Antibody variants against a Bacillales helix-turn-helix transcriptional regulator

The target, a helix-turn-helix transcriptional regulator from Bacillales (possibly one domain of it): MKNEALITARKNNGLTQEKLALKLEYSKATVSNWENGYSNPSLSDAFKVSEILNEDINVLFSDLKVQVQCTSSFLSNSEAI

The starting antibody Fv, with heavy (HC) and light (LC) chains each numbered sequentially: VH: EVQLVESGGGLVQPGGSLRLSCAASGFTLSSRNMHWVRQAPGKGLEWVSAILPFTGSTYYADSVKGRFTISRDNSKNTLYLQMNSLRAEDTAVYYCAREMSDFFTRSRGLDVWGQGTLVTVSS VL: DIQMTQSPSSLSASVGDRVTITCQASQDIRKYLNWYQQKPGKAPKLLIYDASKLQTGVPSRFSGSGSGTDFTFTISSLQPEDIATYYCQQSNNYPFTFGQGTKVEIK

Modelled complex:
Amino acid sequence: MKNEALITARKNNGLTQEKLALKLEYSKATVSNWENGYSNPSLSDAFKVSEILNEDINVLFSDLKVQVQCTSSFLSNSEAI
Amino acid sequence: EVQLVESGGGLVQPGGSLRLSCAASGFTLSSRNMHWVRQAPGKGLEWVSAILPFTGSTYYADSVKGRFTISRDNSKNTLYLQMNSLRAEDTAVYYCAREMSDFFTRSRGLDVWGQGTLVTVSS
Amino acid sequence: DIQMTQSPSSLSASVGDRVTITCQASQDIRKYLNWYQQKPGKAPKLLIYDASKLQTGVPSRFSGSGSGTDFTFTISSLQPEDIATYYCQQSNNYPFTFGQGTKVEIK
Repeated sequence: MKNEALITARKNNGLTQEKLALKLEYSKATVSNWENGYSNPSLSDAFKVSEILNEDINVLFSDLKVQVQCTSSFLSNSEAI
Repeated sequence: EVQLVESGGGLVQPGGSLRLSCAASGFTLSSRNMHWVRQAPGKGLEWVSAILPFTGSTYYADSVKGRFTISRDNSKNTLYLQMNSLRAEDTAVYYCAREMSDFFTRSRGLDVWGQGTLVTVSS
Repeated sequence: DIQMTQSPSSLSASVGDRVTITCQASQDIRKYLNWYQQKPGKAPKLLIYDASKLQTGVPSRFSGSGSGTDFTFTISSLQPEDIATYYCQQSNNYPFTFGQGTKVEIK
């Protein structure tokens, strides 16, 4: 349930949840929800977190990778351009 | 075809300024991490600077920090390096380079390079 | 800054020989080590990324291995067209840093 990879990467960068949230222009609650597994970032936000924390997106957000792959496959099957 | 073409190199006196350009074709420059790397004559490669697409963050080698500014113009698909307060040790061939992209991993090899542009800083 | 130390600085080998170049990082860079080939008067060319992954279009005689601080680059059977200088480069942290280079020549 908790995203331990995100928590570890944030702490290794010396950031509190609040400071990471400020860099992203979000609330502390948003980062807390990501870390506790209550919500997932958008793909755009996941890329920003990856840049800030200097870590692979699939290390930080393995559940997001699965969801994006499923969404991409679904969109390709119904509305591929 | 993916291509990077540097321009703007030349001879400049110490303390002078120069702006290098890197025109990208075959891909959208603003979607990639872009880099400048230099090589002094007869020497090895030295990383200079990077600009990141999502945060817009910039990074510099200590040897150029405060004197060089990396930027991009997305409407022209062009990367820039503004070089101020130039010194003799800045003499080098300057390459722009594109960082490779993987959908979920940030593999960071520099997969496309320009031909380079020579900057000579000499009295 | 992470220092990258390449060994040897130059080498000479015969066509068909196995050539090995090592690269040591001053701190843990995980898998984020790349290898480049540069021929005189040309831009560098990426051969290996993420320590061991072969870039598209690169001959299979080139390979890489390692993680952490110690990395190895190998040419399994040296060819005449492999005369070049080879560089390792860490991409774990900014500033990115290159090794000093290894000049490979044919005997």

All structures, and every judgment of whether an edit strengthened, weakened or preserved binding, were computed rather than measured.

HC F104->E + LC R30->Y was predicted to be deleterious. The edits put an acid in place of an aromatic ring in CDR-H3 and removed a positive charge from CDR-L1. Neither the starting design nor the variant could be placed reliably on the target, so no contacts explained the difference.

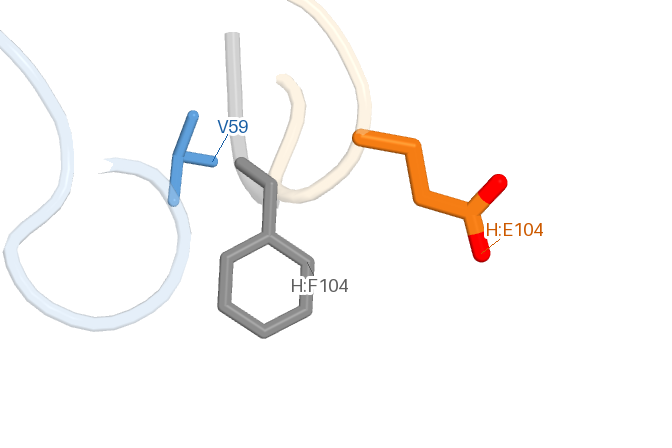
HC F104->E near target V59, with the old binder laid onto the new pose; old side chains are gray, new ones orange and target residues blue. Here and below, any dashes link polar atoms that lie close in one sampled model; the description keeps to bonds found in a majority of the models.

HC T55->R + LC Y32->D + LC N92->D also underperformed the start in silico. It added a positive charge to CDR-H2 and negative charges to CDR-L1 and CDR-L3, and its binding mode remained uncertain.

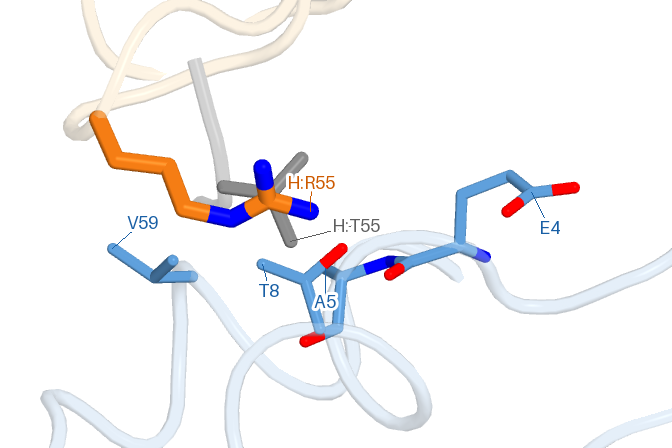
HC T55->R with target E4, A5, T8 and V59, the old binder laid onto the new pose.

HC F54->Y + LC K31->R was predicted to be neutral. Both edits were conservative, adding a hydroxyl to a CDR-H2 ring and exchanging one basic residue for another in CDR-L1. No clear pose emerged, and the start remained the working design.

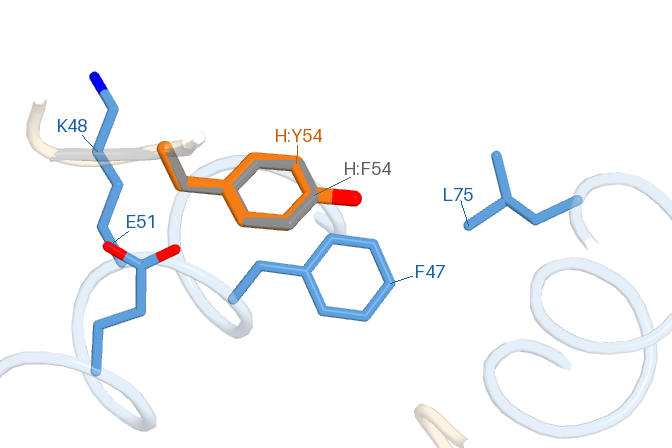
HC F54->Y with target F47, K48, E51 and L75, the old binder laid onto the new pose.

For HC F54->L + HC R108->N, predicted affinity was higher, and a well-defined complex appeared. HC L54 lay against F47, K48 and E51 on a target helix, and its backbone hydrogen-bonded to E51. In CDR-H3, HC N108 hydrogen-bonded to N54 in the adjoining target loop. Leucine plausibly suited a surface made of a phenyl ring and the aliphatic stems of charged residues, although the two edits could not be credited separately. This variant became the working design.

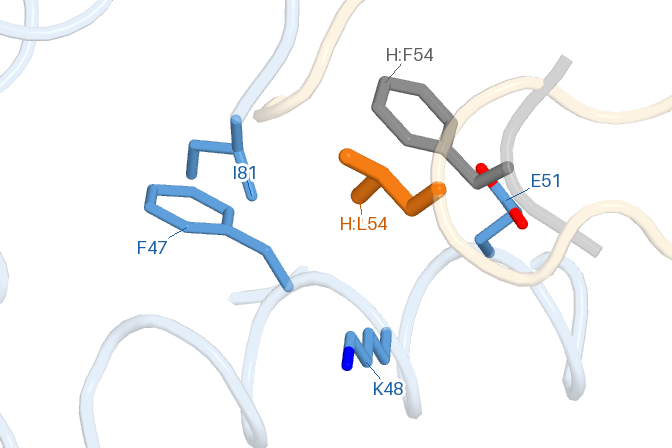
HC F54->L with target F47, K48, E51 and I81.

HC P53->I + HC R106->Y + LC Y32->F was expected to be a much weaker binder, and its pose was uncertain. In the working design, HC P53 rested on target E51. HC R106 hydrogen-bonded to the side chain and backbone of target S50, lay along E51, N54 and E55, and bonded to D56 through its own backbone. LC Y32 hydrogen-bonded to target E55 and the N54 backbone. Removing both a cation and a hydroxyl from this acidic region was a likely cause of the decline.

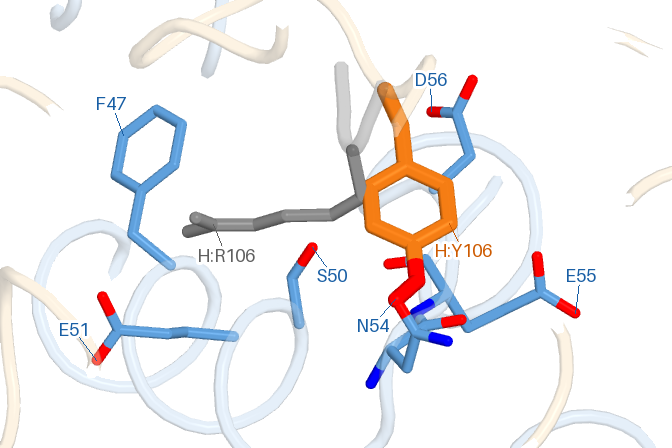
HC R106->Y with target F47, S50, E51, N54, E55 and D56.

The predicted effect of HC L52->F + HC F104->L was negative. HC F52 touched target E51, as the leucine had. HC L104 kept the backbone-to-backbone hydrogen bond with target I57, but met V68 and S72 where the phenylalanine had covered F47, V66, T71 and L75. HC T55 and HC T105 gained packing on target E51 and D56, respectively, while HC L54 left target K48 and HC R106 lost its bonds to target S50. The smaller side chain at HC 104 may have filled the hydrophobic patch less well.

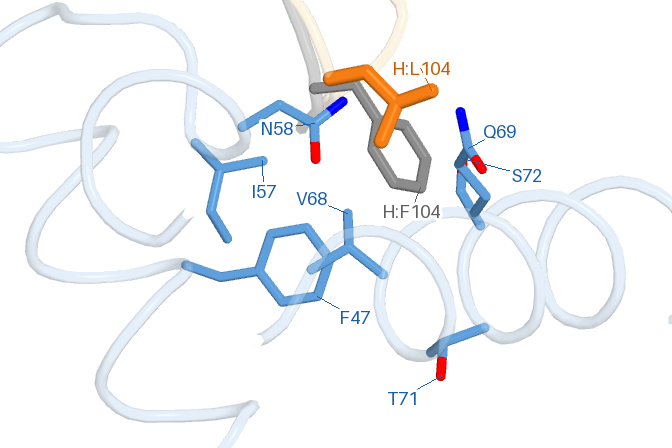
HC F104->L with target F47, I57, N58, V68, Q69, T71 and S72.

HC L54->R was predicted to be strongly deleterious. The leucine's fit against target F47, K48 and E51 gave way to an unresolved binding mode. Although E51 offered a potential salt bridge, a long cation probably sat poorly beside the F47 ring and the like charge of K48.

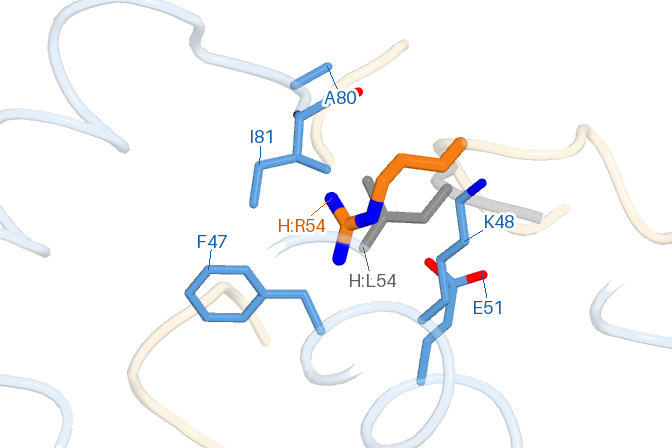
HC L54->R with target F47, K48, E51, A80 and I81, the variant laid onto the earlier pose.

HC T28->H + HC F104->N underperformed the working design in silico and could not be placed with confidence. HC T28, in CDR-H1, had only grazed target E79. The likelier cost was therefore at HC 104, where a small polar amide replaced a ring set among largely nonpolar target residues.

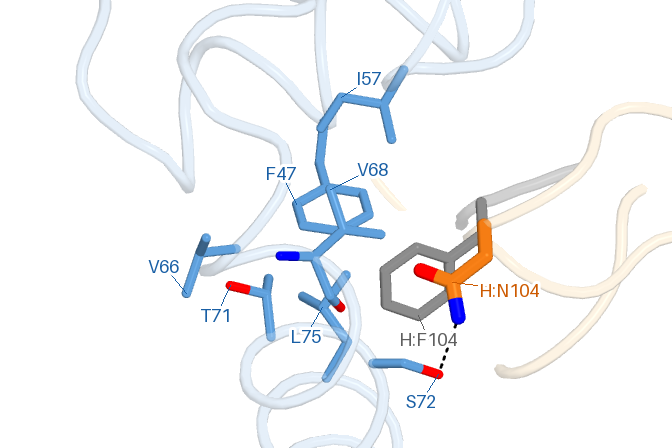
HC F104->N with target F47, I57, V66, V68, T71, S72 and L75.

With HC T105->N, predicted affinity was much lower, and the pose was no longer dependable. The threonine had scarcely reached target D56, so contacts did not explain the result. Its branched side chain may have helped shape CDR-H3 between HC F104 and HC R106.

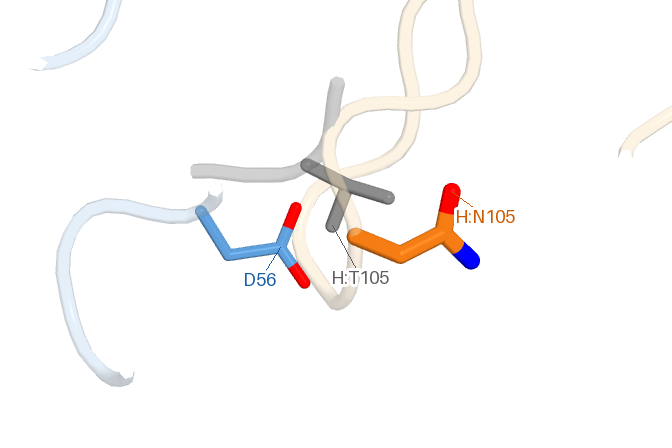
HC T105->N with target D56, the variant laid onto the earlier pose.

HC L52->I + HC Y59->F + HC F104->Y had a strongly negative predicted effect and gave no reliable complex. HC L52 had leaned on target E51, HC Y59 had brushed target K23, and HC F104 had occupied the hydrophobic patch. A hydroxyl in that patch or altered branching beside E51 could have been responsible, but these modest chemical changes were not tested apart.

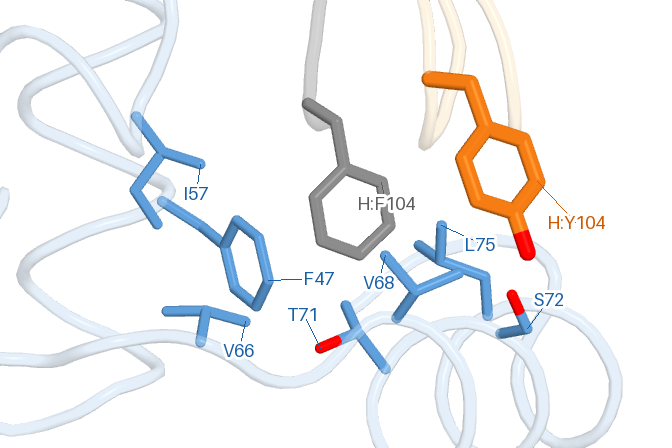
HC F104->Y with target F47, I57, V66, V68, T71, S72 and L75, the variant laid onto the earlier pose.

HC P53->A + HC F103->L + LC Y32->R was expected to be a much stronger binder. Where the proline had only packed against target E51, HC A53 made a backbone hydrogen bond to it; alanine has the amide hydrogen that proline lacks. LC R32 kept the bond to the target N54 backbone, added packing on that residue, and replaced the tyrosine's hydrogen bond to target E55 with a salt bridge. HC L103 stayed on target F47, though both it and HC F104 lost touch with L75. LC N93 gained a hydrogen bond to the target N12 backbone. The new polar contacts offered a plausible explanation, and all three edits entered the working design.

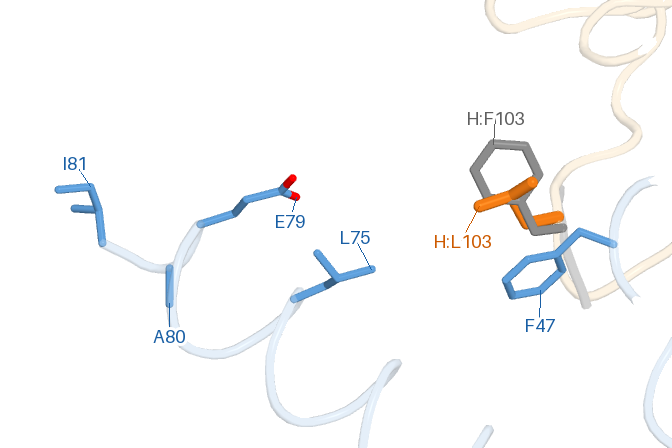
HC F103->L with target F47, L75, E79, A80 and I81.

HC A53->I + HC L54->A fell far below this working design in silico. Both positions kept their backbone bonds to target E51. HC A54 still touched target F47 and K48, and both it and HC T55 now met E51, while LC N93 lost its bond to target N12. So similar a set of contacts did little to explain so large a decline. Alanine may have buried less surface than leucine, or isoleucine may have crowded the loop.

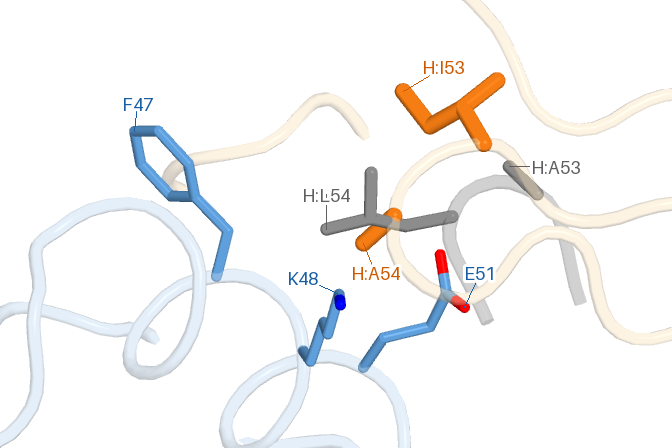
HC A53->I + HC L54->A with target F47, K48 and E51.

HC L52->Y + HC T105->K + LC R30->F was predicted to be highly deleterious, leaving the binding mode in doubt. It put a bulky ring where leucine had met target E51, again replaced the threonine near target D56, and removed the arginine that had formed a salt bridge with target E55. Any of these could have contributed.

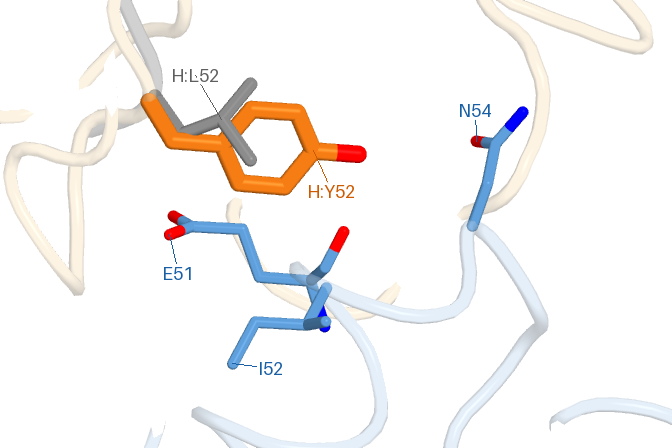
HC L52->Y with target E51, I52 and N54, the variant laid onto the earlier pose.

HC S57->L was predicted to be beneficial. The serine, in CDR-H2, had made no consistent contact, whereas leucine reached target K23 and I52. An isoleucine and the hydrocarbon stem of a lysine make a suitable surface for an aliphatic side chain, so added nonpolar burial was the likely reason. The edit was carried forward.

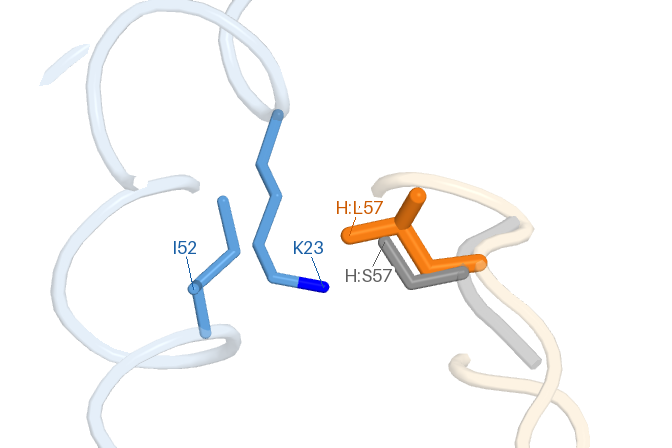
HC S57->L with target K23 and I52.

For HC L52->G + HC T55->L + LC N92->H, predicted affinity was lower. HC G52 all but lost the leucine's contact with target E51. HC L55 preserved the packing on target K48 and I52 and the backbone bond to E51, but lacked the threonine's side-chain bond to that glutamate. LC 92 remained marginal to target N54. Gains elsewhere (HC L54 with target E51, HC F104 with the target I57 backbone, and HC R106 with the target S50 backbone) apparently did not offset the looser hold on E51. The working design was kept.

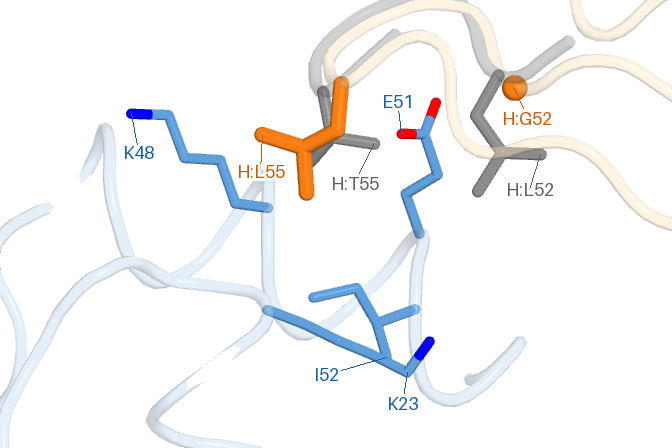
HC L52->G + HC T55->L with target K23, K48, E51 and I52.

The best design overall carried HC P53->A + HC F54->L + HC S57->L + HC F103->L + HC R108->N + LC Y32->R. It had a confidently modelled interface and far outperformed the start in silico.

Its sequence: VH: EVQLVESGGGLVQPGGSLRLSCAASGFTLSSRNMHWVRQAPGKGLEWVSAILALTGLTYYADSVKGRFTISRDNSKNTLYLQMNSLRAEDTAVYYCAREMSDLFTRSNGLDVWGQGTLVTVSS VL: DIQMTQSPSSLSASVGDRVTITCQASQDIRKRLNWYQQKPGKAPKLLIYDASKLQTGVPSRFSGSGSGTDFTFTISSLQPEDIATYYCQQSNNYPFTFGQGTKVEIK

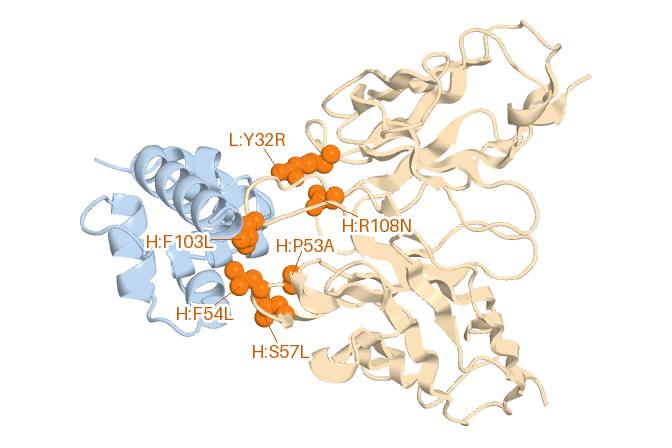
The final complex, with the target pale blue, the binder pale orange and side chains that differ from the start as orange spheres.

The predictions favored a binder that surrounded target E51 with hydrogen bonds, from the backbone of HC 53 to 55 and the hydroxyl of HC T55, with HC L52 packed alongside. The neighboring surface of target F47, K48, I52, K23 and V68 was best matched by nonpolar side chains: leucines at HC 54, 57 and 103, and phenylalanine at HC 104. Target S50 and the acidic N54-E55-D56 loop called for cations and hydrogen-bonding groups, supplied by HC R106, HC N108, LC R30, LC R32 and the LC S91 backbone, while LC N93 reached target N12.

The clearest things to avoid, each seen as a single edit, were arginine at HC 54 and asparagine in place of HC T105. With less certainty, because the edits came in groups, the predictions also disfavored replacing HC L52, HC T55 or HC F104, putting isoleucine at HC 53, and removing the arginines that faced the acidic loop.